Engineer: The target is redox-active disulfide protein 2 from Bacillota: MNRVYKVLGSGCAKCQKLEENLKEALSQNGENAEVEHVTDFAEIARYGVMSTPALVVDENVVSMGKVLTVDEIKNII

The starting minibinder is: SLRAEIRRLVRQIDRALARYRRIIRRMPAGSFRSRRRRLINIAAYMLAKFGARDAKEEVRDNPGLSAAELREPIRMLRDLRQFVRDAIRANQ

A model of the two together, with the target as the first chain:
Amino acid sequence: MNRVYKVLGSGCAKCQKLEENLKEALSQNGENAEVEHVTDFAEIARYGVMSTPALVVDENVVSMGKVLTVDEIKNII
Amino acid sequence: SLRAEIRRLVRQIDRALARYRRIIRRMPAGSFRSRRRRLINIAAYMLAKFGARDAKEEVRDNPGLSAAELREPIRMLRDLRQFVRDAIRANQ
């Protein structure tokens, strides 16, 4: 079963960088996964995050308020 | 001007957030379900407050931004204003 990853945030550059880093980390780990970028504030708020960008793995918020590096993501996922 | 519109949007969001905070403060918290609902609204309030602050500071700290570059923070602030207004409406 493939895990679902979500990047939460309406900011363009930081959210895009986090998404790029996430996709690279998944590629380096050989993981086939779905990656979704959530931009709607009402949807983001339902996760209970107070800052963006945020990273969600299978509905669990694992980071908020920072752009994780590829290595940091690999250590978390 | 676009910078004047940003200042106007931030003022509007700040006023809406003050109203939203008063609504949240009066929310019931006597059950697990009501405490969770209140916490979600607190997070939404903080998301909007920090988002508006961050946009204001980014524009202030970059006085050379072109009209094209100011379009994105204006769009984001308009979306944020609507989000706060909708959150207030949902909890009246």

Analyst: Every structure and binding outcome here comes from prediction, not measurement.

Engineer: Before I order Leu47Phe, in the binder's second helix, does it hurt binding?

Analyst: Yes, predicted binding suffers badly. Leu47 nestles against the target's Ile44, Ala45 and Met50, whereas the phenylalanine variant has no reliable bound arrangement. A rigid ring may be too bulky for this hydrophobic patch.

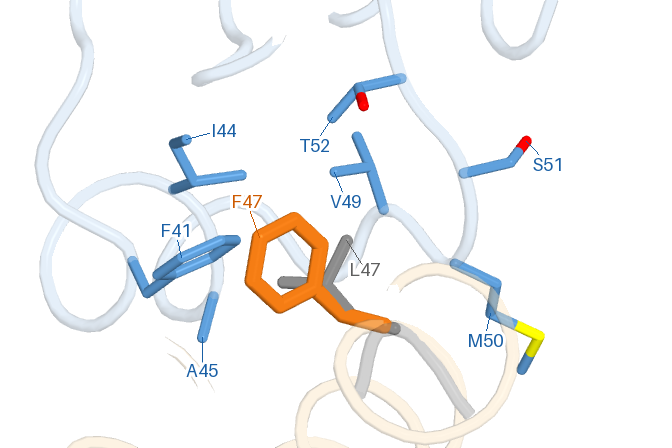
Leu47Phe laid onto the baseline's pose near target Ile44, Ala45 and Met50, with the old side chain gray, the new one orange and target residues blue. In every panel, a dashed line is a polar contact in that particular model; the text goes by what most predictions agree on, which may be fewer bonds.

Engineer: Is Asp79Leu, in the third helix, worth synthesizing for tighter binding?

Analyst: Probably not; predicted binding looks unchanged. Asp79 rests against the target's Phe41, while leucine only grazes it. Extra hydrophobicity presumably offers little if the side chain hardly meets the ring.

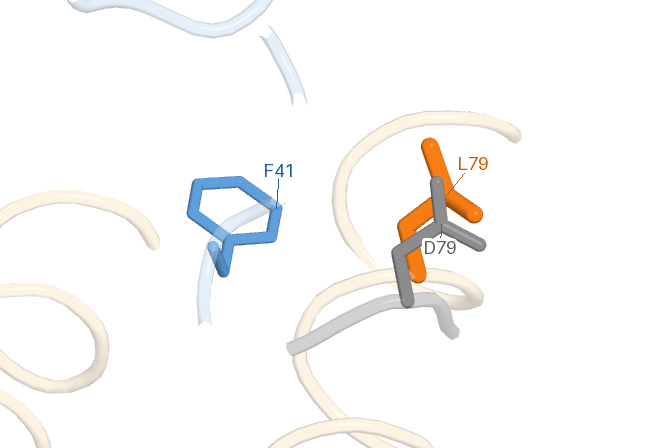
Asp79Leu beside target Phe41.

Engineer: Could Leu47Val boost the binder's hold on the target?

Analyst: No, it is predicted to reduce binding sharply. With valine, the binder cannot be placed with confidence. Although still hydrophobic, this shorter, beta-branched side chain probably cannot reach across the target's Ile44, Ala45 and Met50 as leucine does.

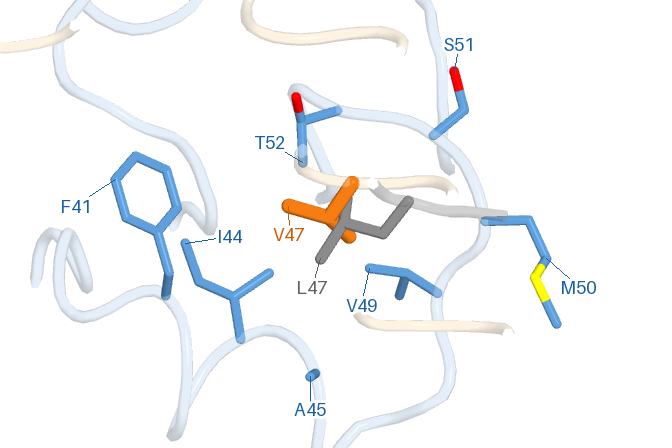
Leu47Val near target Ile44, Ala45 and Met50.

Engineer: Would Ala44Tyr, in the second helix, bind more weakly than the baseline, or more strongly?

Analyst: More weakly, by prediction. Tyrosine presses against the target's Ala45, which alanine only brushes, but the binder's neighboring Ala43 loses contact with target Gly48. The large ring may gain its contact by nudging this part of the helix away.

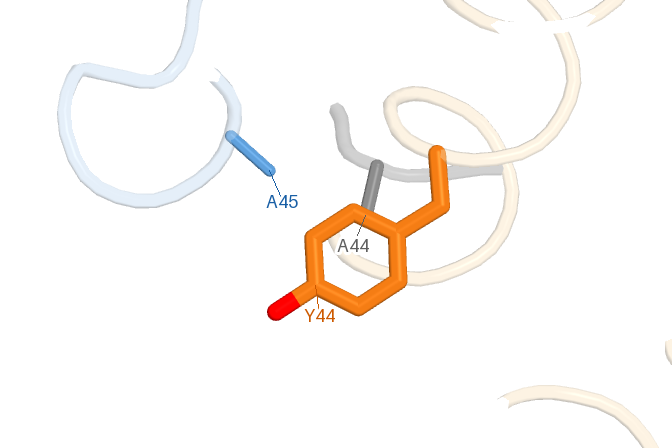
Ala44Tyr beside target Ala45.

Engineer: Explain whether Met46Lys, also in the second helix, gains or loses affinity against the baseline.

Analyst: Neither; predicted affinity is conserved. Both side chains lie against the target's Met50. Lysine's hydrocarbon stem can plausibly stand in for methionine while its charged tip stays in water.

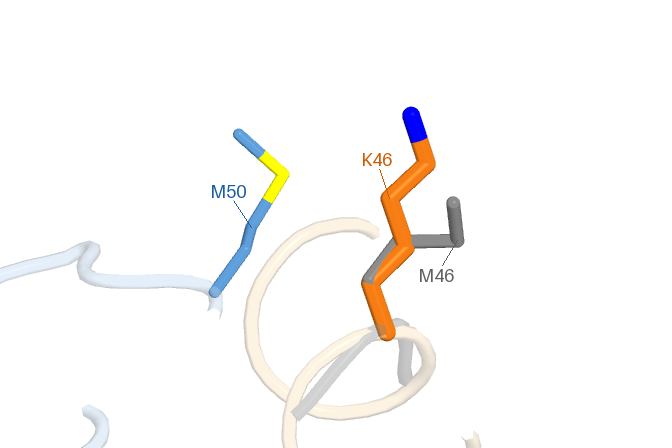
Met46Lys beside target Met50.

Engineer: Before Ala43Gln goes on the order sheet, does it hurt binding?

Analyst: No, it actually helps predicted binding, and this candidate becomes the baseline. Alanine and glutamine both meet the target's Gly48 and Met50 from the second helix. The longer side chain may cover that loop more fully, though the unchanged partners leave the gain unexplained.

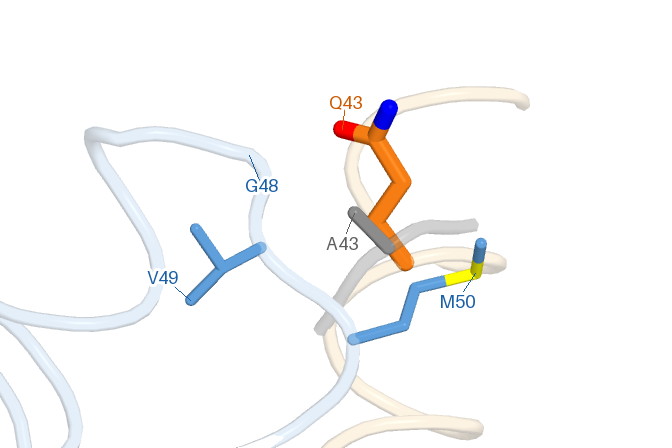
Ala43Gln with target Gly48, Val49 and Met50.

Engineer: Is Leu47Gln worth making if my goal is tighter binding?

Analyst: No, it is expected to bind far worse. Leucine's fit against target Ile44, Ala45 and Met50 gives way to an uncertain binding position. Burying a polar amide there probably costs its hydrogen bonds to water without replacing them.

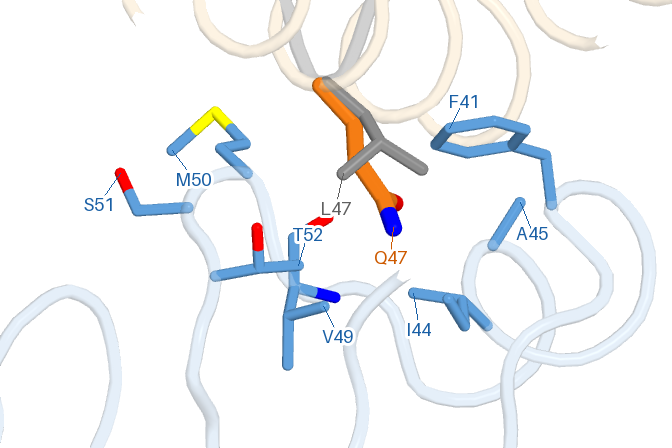
Leu47Gln laid onto the baseline's pose near target Ile44, Ala45 and Met50.

Engineer: Could Tyr20Phe, in the first helix, strengthen binding?

Analyst: No, computed binding stays level. Neither residue keeps a consistent contact with the target, so removing the hydroxyl appears to matter little to the interface.

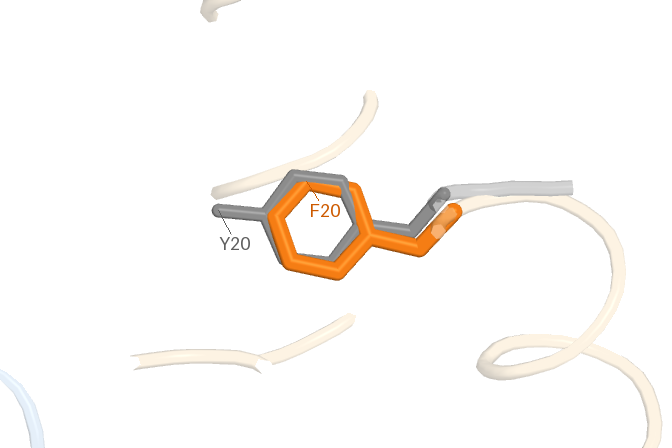
Tyr20Phe, with no target residue close enough to draw.

Engineer: Would Gly51Thr, in the second helix, make binding weaker or stronger?

Analyst: Stronger, according to the prediction, so it joins Gln43 in the baseline. Glycine has no lasting contact with the target, while threonine reaches its Phe41. The added side chain likely helps enclose a ring that the binder's third helix already touches.

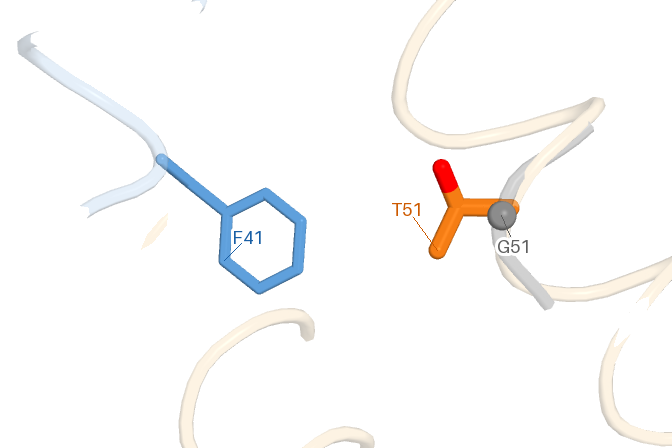
Gly51Thr beside target Phe41.

Engineer: Does Phe50Asn, next door on the binder, gain or lose affinity?

Analyst: It gains predicted affinity and is carried forward too. Phenylalanine leans on the target's Met50, whereas asparagine forms a hydrogen bond to that residue's backbone. Loops often leave backbone groups available, and a small amide may suit this one better than a large ring.

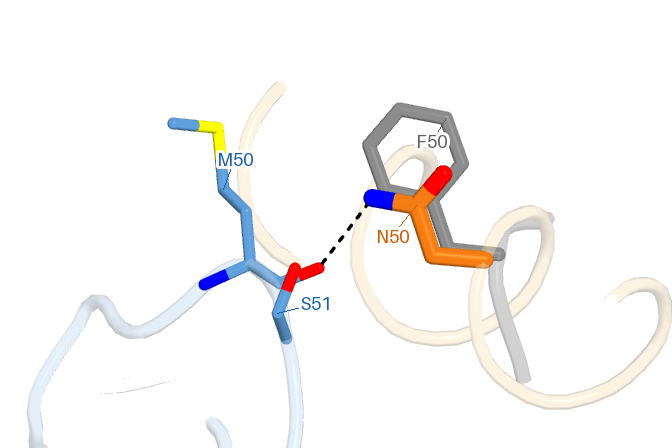
Phe50Asn with target Met50 and Ser51.

Engineer: Before I order Leu80Met, in the third helix, does it harm binding?

Analyst: Yes, modelled binding suffers, so Leu80 stays. Both residues sit against the target's Phe41, and the contacts alone do not explain the loss. Leucine's branched shape may fit the ring better, or flexible methionine may cost more to hold still.

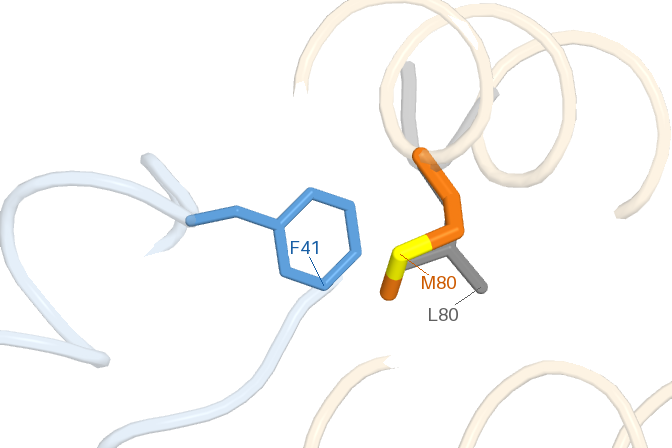
Leu80Met beside target Phe41.

Engineer: Is Glu72Val, in the same helix, worth synthesizing for a tighter binder?

Analyst: Probably not; binding looks unchanged in the prediction. Glutamate lies against Gly11 in a target loop, and the shorter valine scarcely reaches it. That contact seems to contribute little.

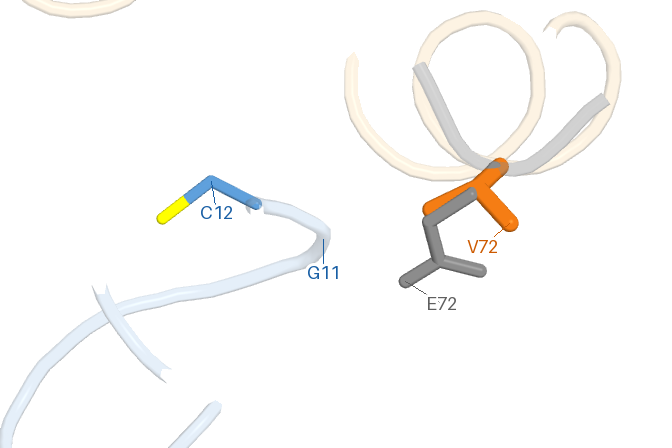
Glu72Val near target Gly11 and Cys12.

Engineer: Could Leu47Met boost binding?

Analyst: No, binding is expected to stay level, and leucine is retained. Methionine keeps the contacts with target Ala45 and Met50 and trades Ile44 for Phe41. Being nonpolar, long and flexible, it can probably adapt to this patch in a way that phenylalanine, valine and glutamine cannot.

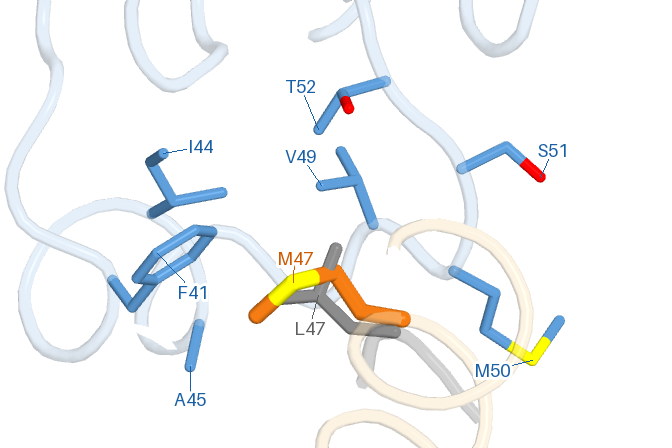
Leu47Met among target Phe41, Ile44, Ala45 and Met50.

Engineer: Would Met76Asn, in the third helix, bind more weakly or more strongly than the baseline?

Analyst: Probably neither; the predictions are roughly equal. Methionine touches the target's Ser10 and Phe41. Asparagine stays against Ser10 and hydrogen-bonds to its backbone, but lets go of Phe41. The new bond may simply offset the lost packing, and Met76 remains.

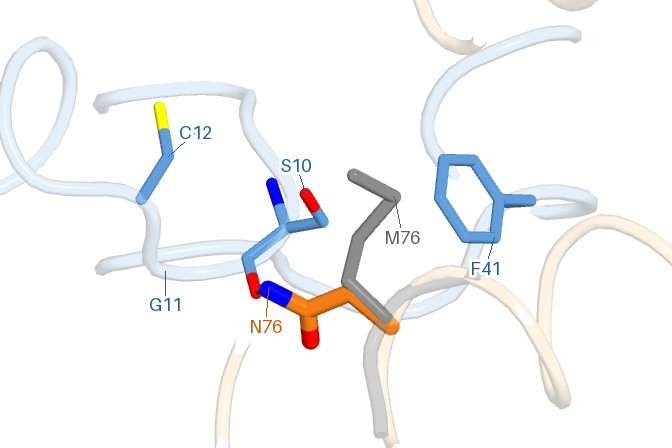
Met76Asn near target Ser10 and Phe41.

Engineer: Explain whether Leu47Lys gains or loses affinity.

Analyst: It loses a great deal of predicted affinity. No dependable bound position emerges once lysine replaces the leucine that meets target Ile44, Ala45 and Met50. Those nonpolar side chains cannot compensate a buried charge, which may be why lysine is tolerated at binder position 46 but not here.

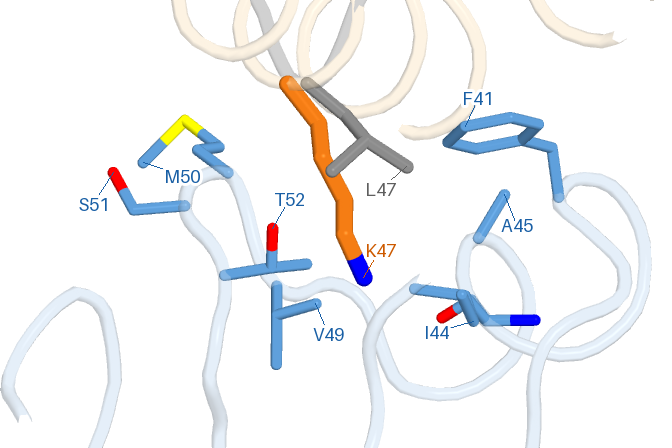
Leu47Lys laid onto the baseline's pose near target Ile44, Ala45 and Met50.

Engineer: Before I add Arg75His, in the third helix, to the order, does it hurt binding?

Analyst: No, it is predicted to be essentially neutral, and Arg75 stays. Arginine only skims the target's Ser10 and Gly11, and histidine makes no persistent contact. The binder's Met76 picks up target Gly11, with no evident net benefit.

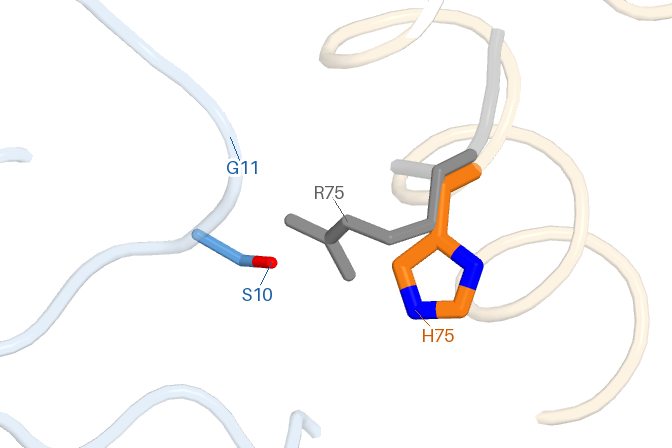
Arg75His near target Ser10 and Gly11.

Engineer: Is the Met46Val candidate worth making for tighter binding?

Analyst: Probably not; computed binding is about the same. Valine keeps methionine's contact with the target's Met50, as lysine does. Such different side chains faring alike suggests that this position makes few demands on shape.

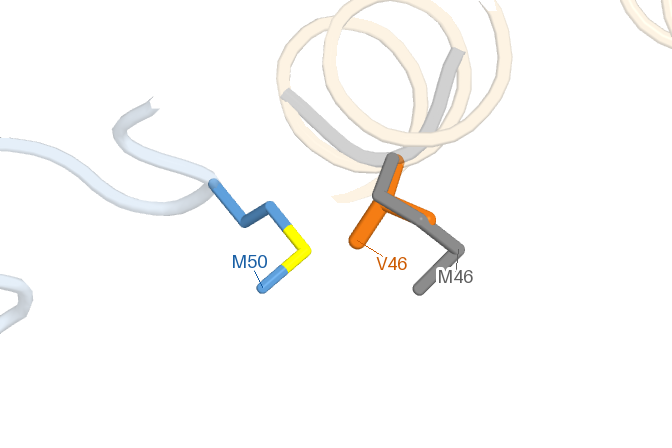
Met46Val beside target Met50.

Engineer: Could Leu47Gln boost binding now that the baseline carries Asn50 and Thr51?

Analyst: No, predicted binding again falls steeply. Leucine still spans the target's Ile44, Ala45 and Met50, while glutamine leaves the binder's placement in doubt. The added contacts nearby apparently cannot make up for a polar group in this patch.

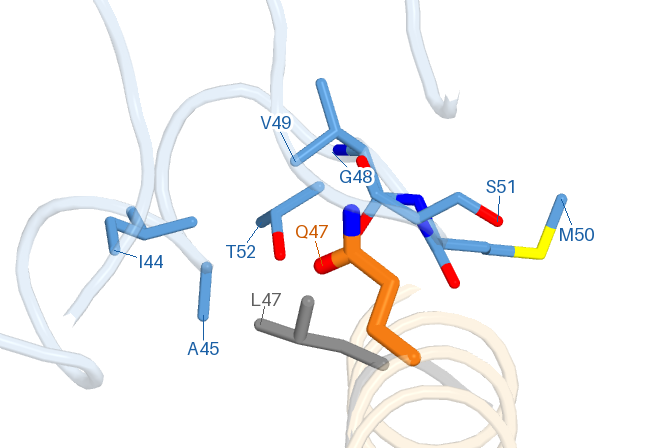
Leu47Gln laid onto the baseline's pose near target Ile44, Ala45, Gly48 and Met50.

Engineer: Would Asp79Tyr make binding weaker or stronger?

Analyst: Weaker, the prediction says, so Asp79 stays. Both residues contact the target's Phe41, which leaves the cause unclear. Since leucine is tolerated here, tyrosine's bulk is a likelier reason than the loss of charge.

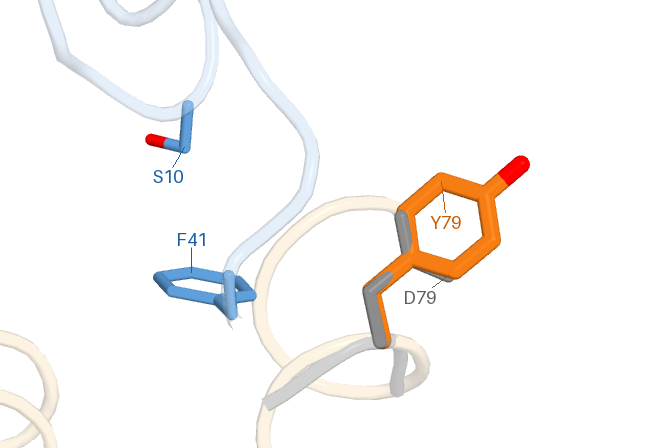
Asp79Tyr near target Ser10 and Phe41.

Engineer: Which candidate comes out best overall?

Analyst: The one combining Ala43Gln, Phe50Asn and Gly51Thr. It is predicted to bind far better than the start, with a confidently modelled interface. Its sequence is: SLRAEIRRLVRQIDRALARYRRIIRRMPAGSFRSRRRRLINIQAYMLAKNTARDAKEEVRDNPGLSAAELREPIRMLRDLRQFVRDAIRANQ

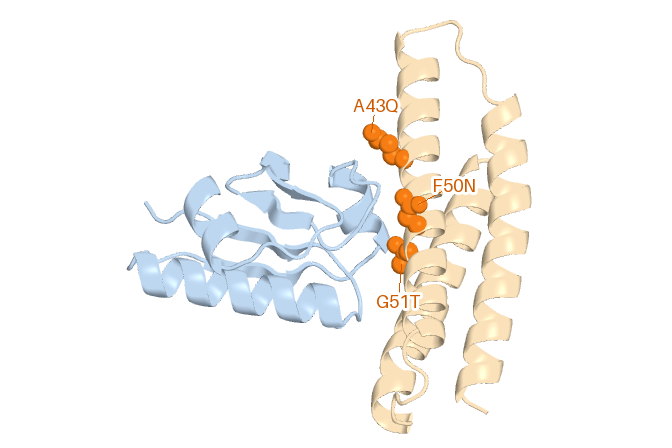
The final complex, with the target pale blue, the binder pale orange and the side chains changed by Ala43Gln, Phe50Asn and Gly51Thr as orange spheres.

Engineer: What does this target want from a binder?

Analyst: The predictions favor covering the target's hydrophobic surface of Phe41, Ile44, Ala45 and Met50 with the binder's second and third helices. Binder position 47 is the most sensitive of those varied. It calls for leucine or methionine, while the aromatic, shorter, polar and charged replacements all fare far worse. Around target Phe41, the predictions prefer threonine to glycine at binder position 51 and leucine to methionine at 80. The binder's Phe83 also covers target Phe41, Ala42 and Ala45, though no candidate tests its importance.

Along the target's Met50 loop, they favor amides on the binder: glutamine at 43 for packing and asparagine at 50 for a backbone hydrogen bond. Binder positions 20, 46, 72, 75 and 76 accept the replacements tried without predicted gain. Tyrosine at binder position 44 or 79 is best avoided, as it lowers predicted binding despite touching the target.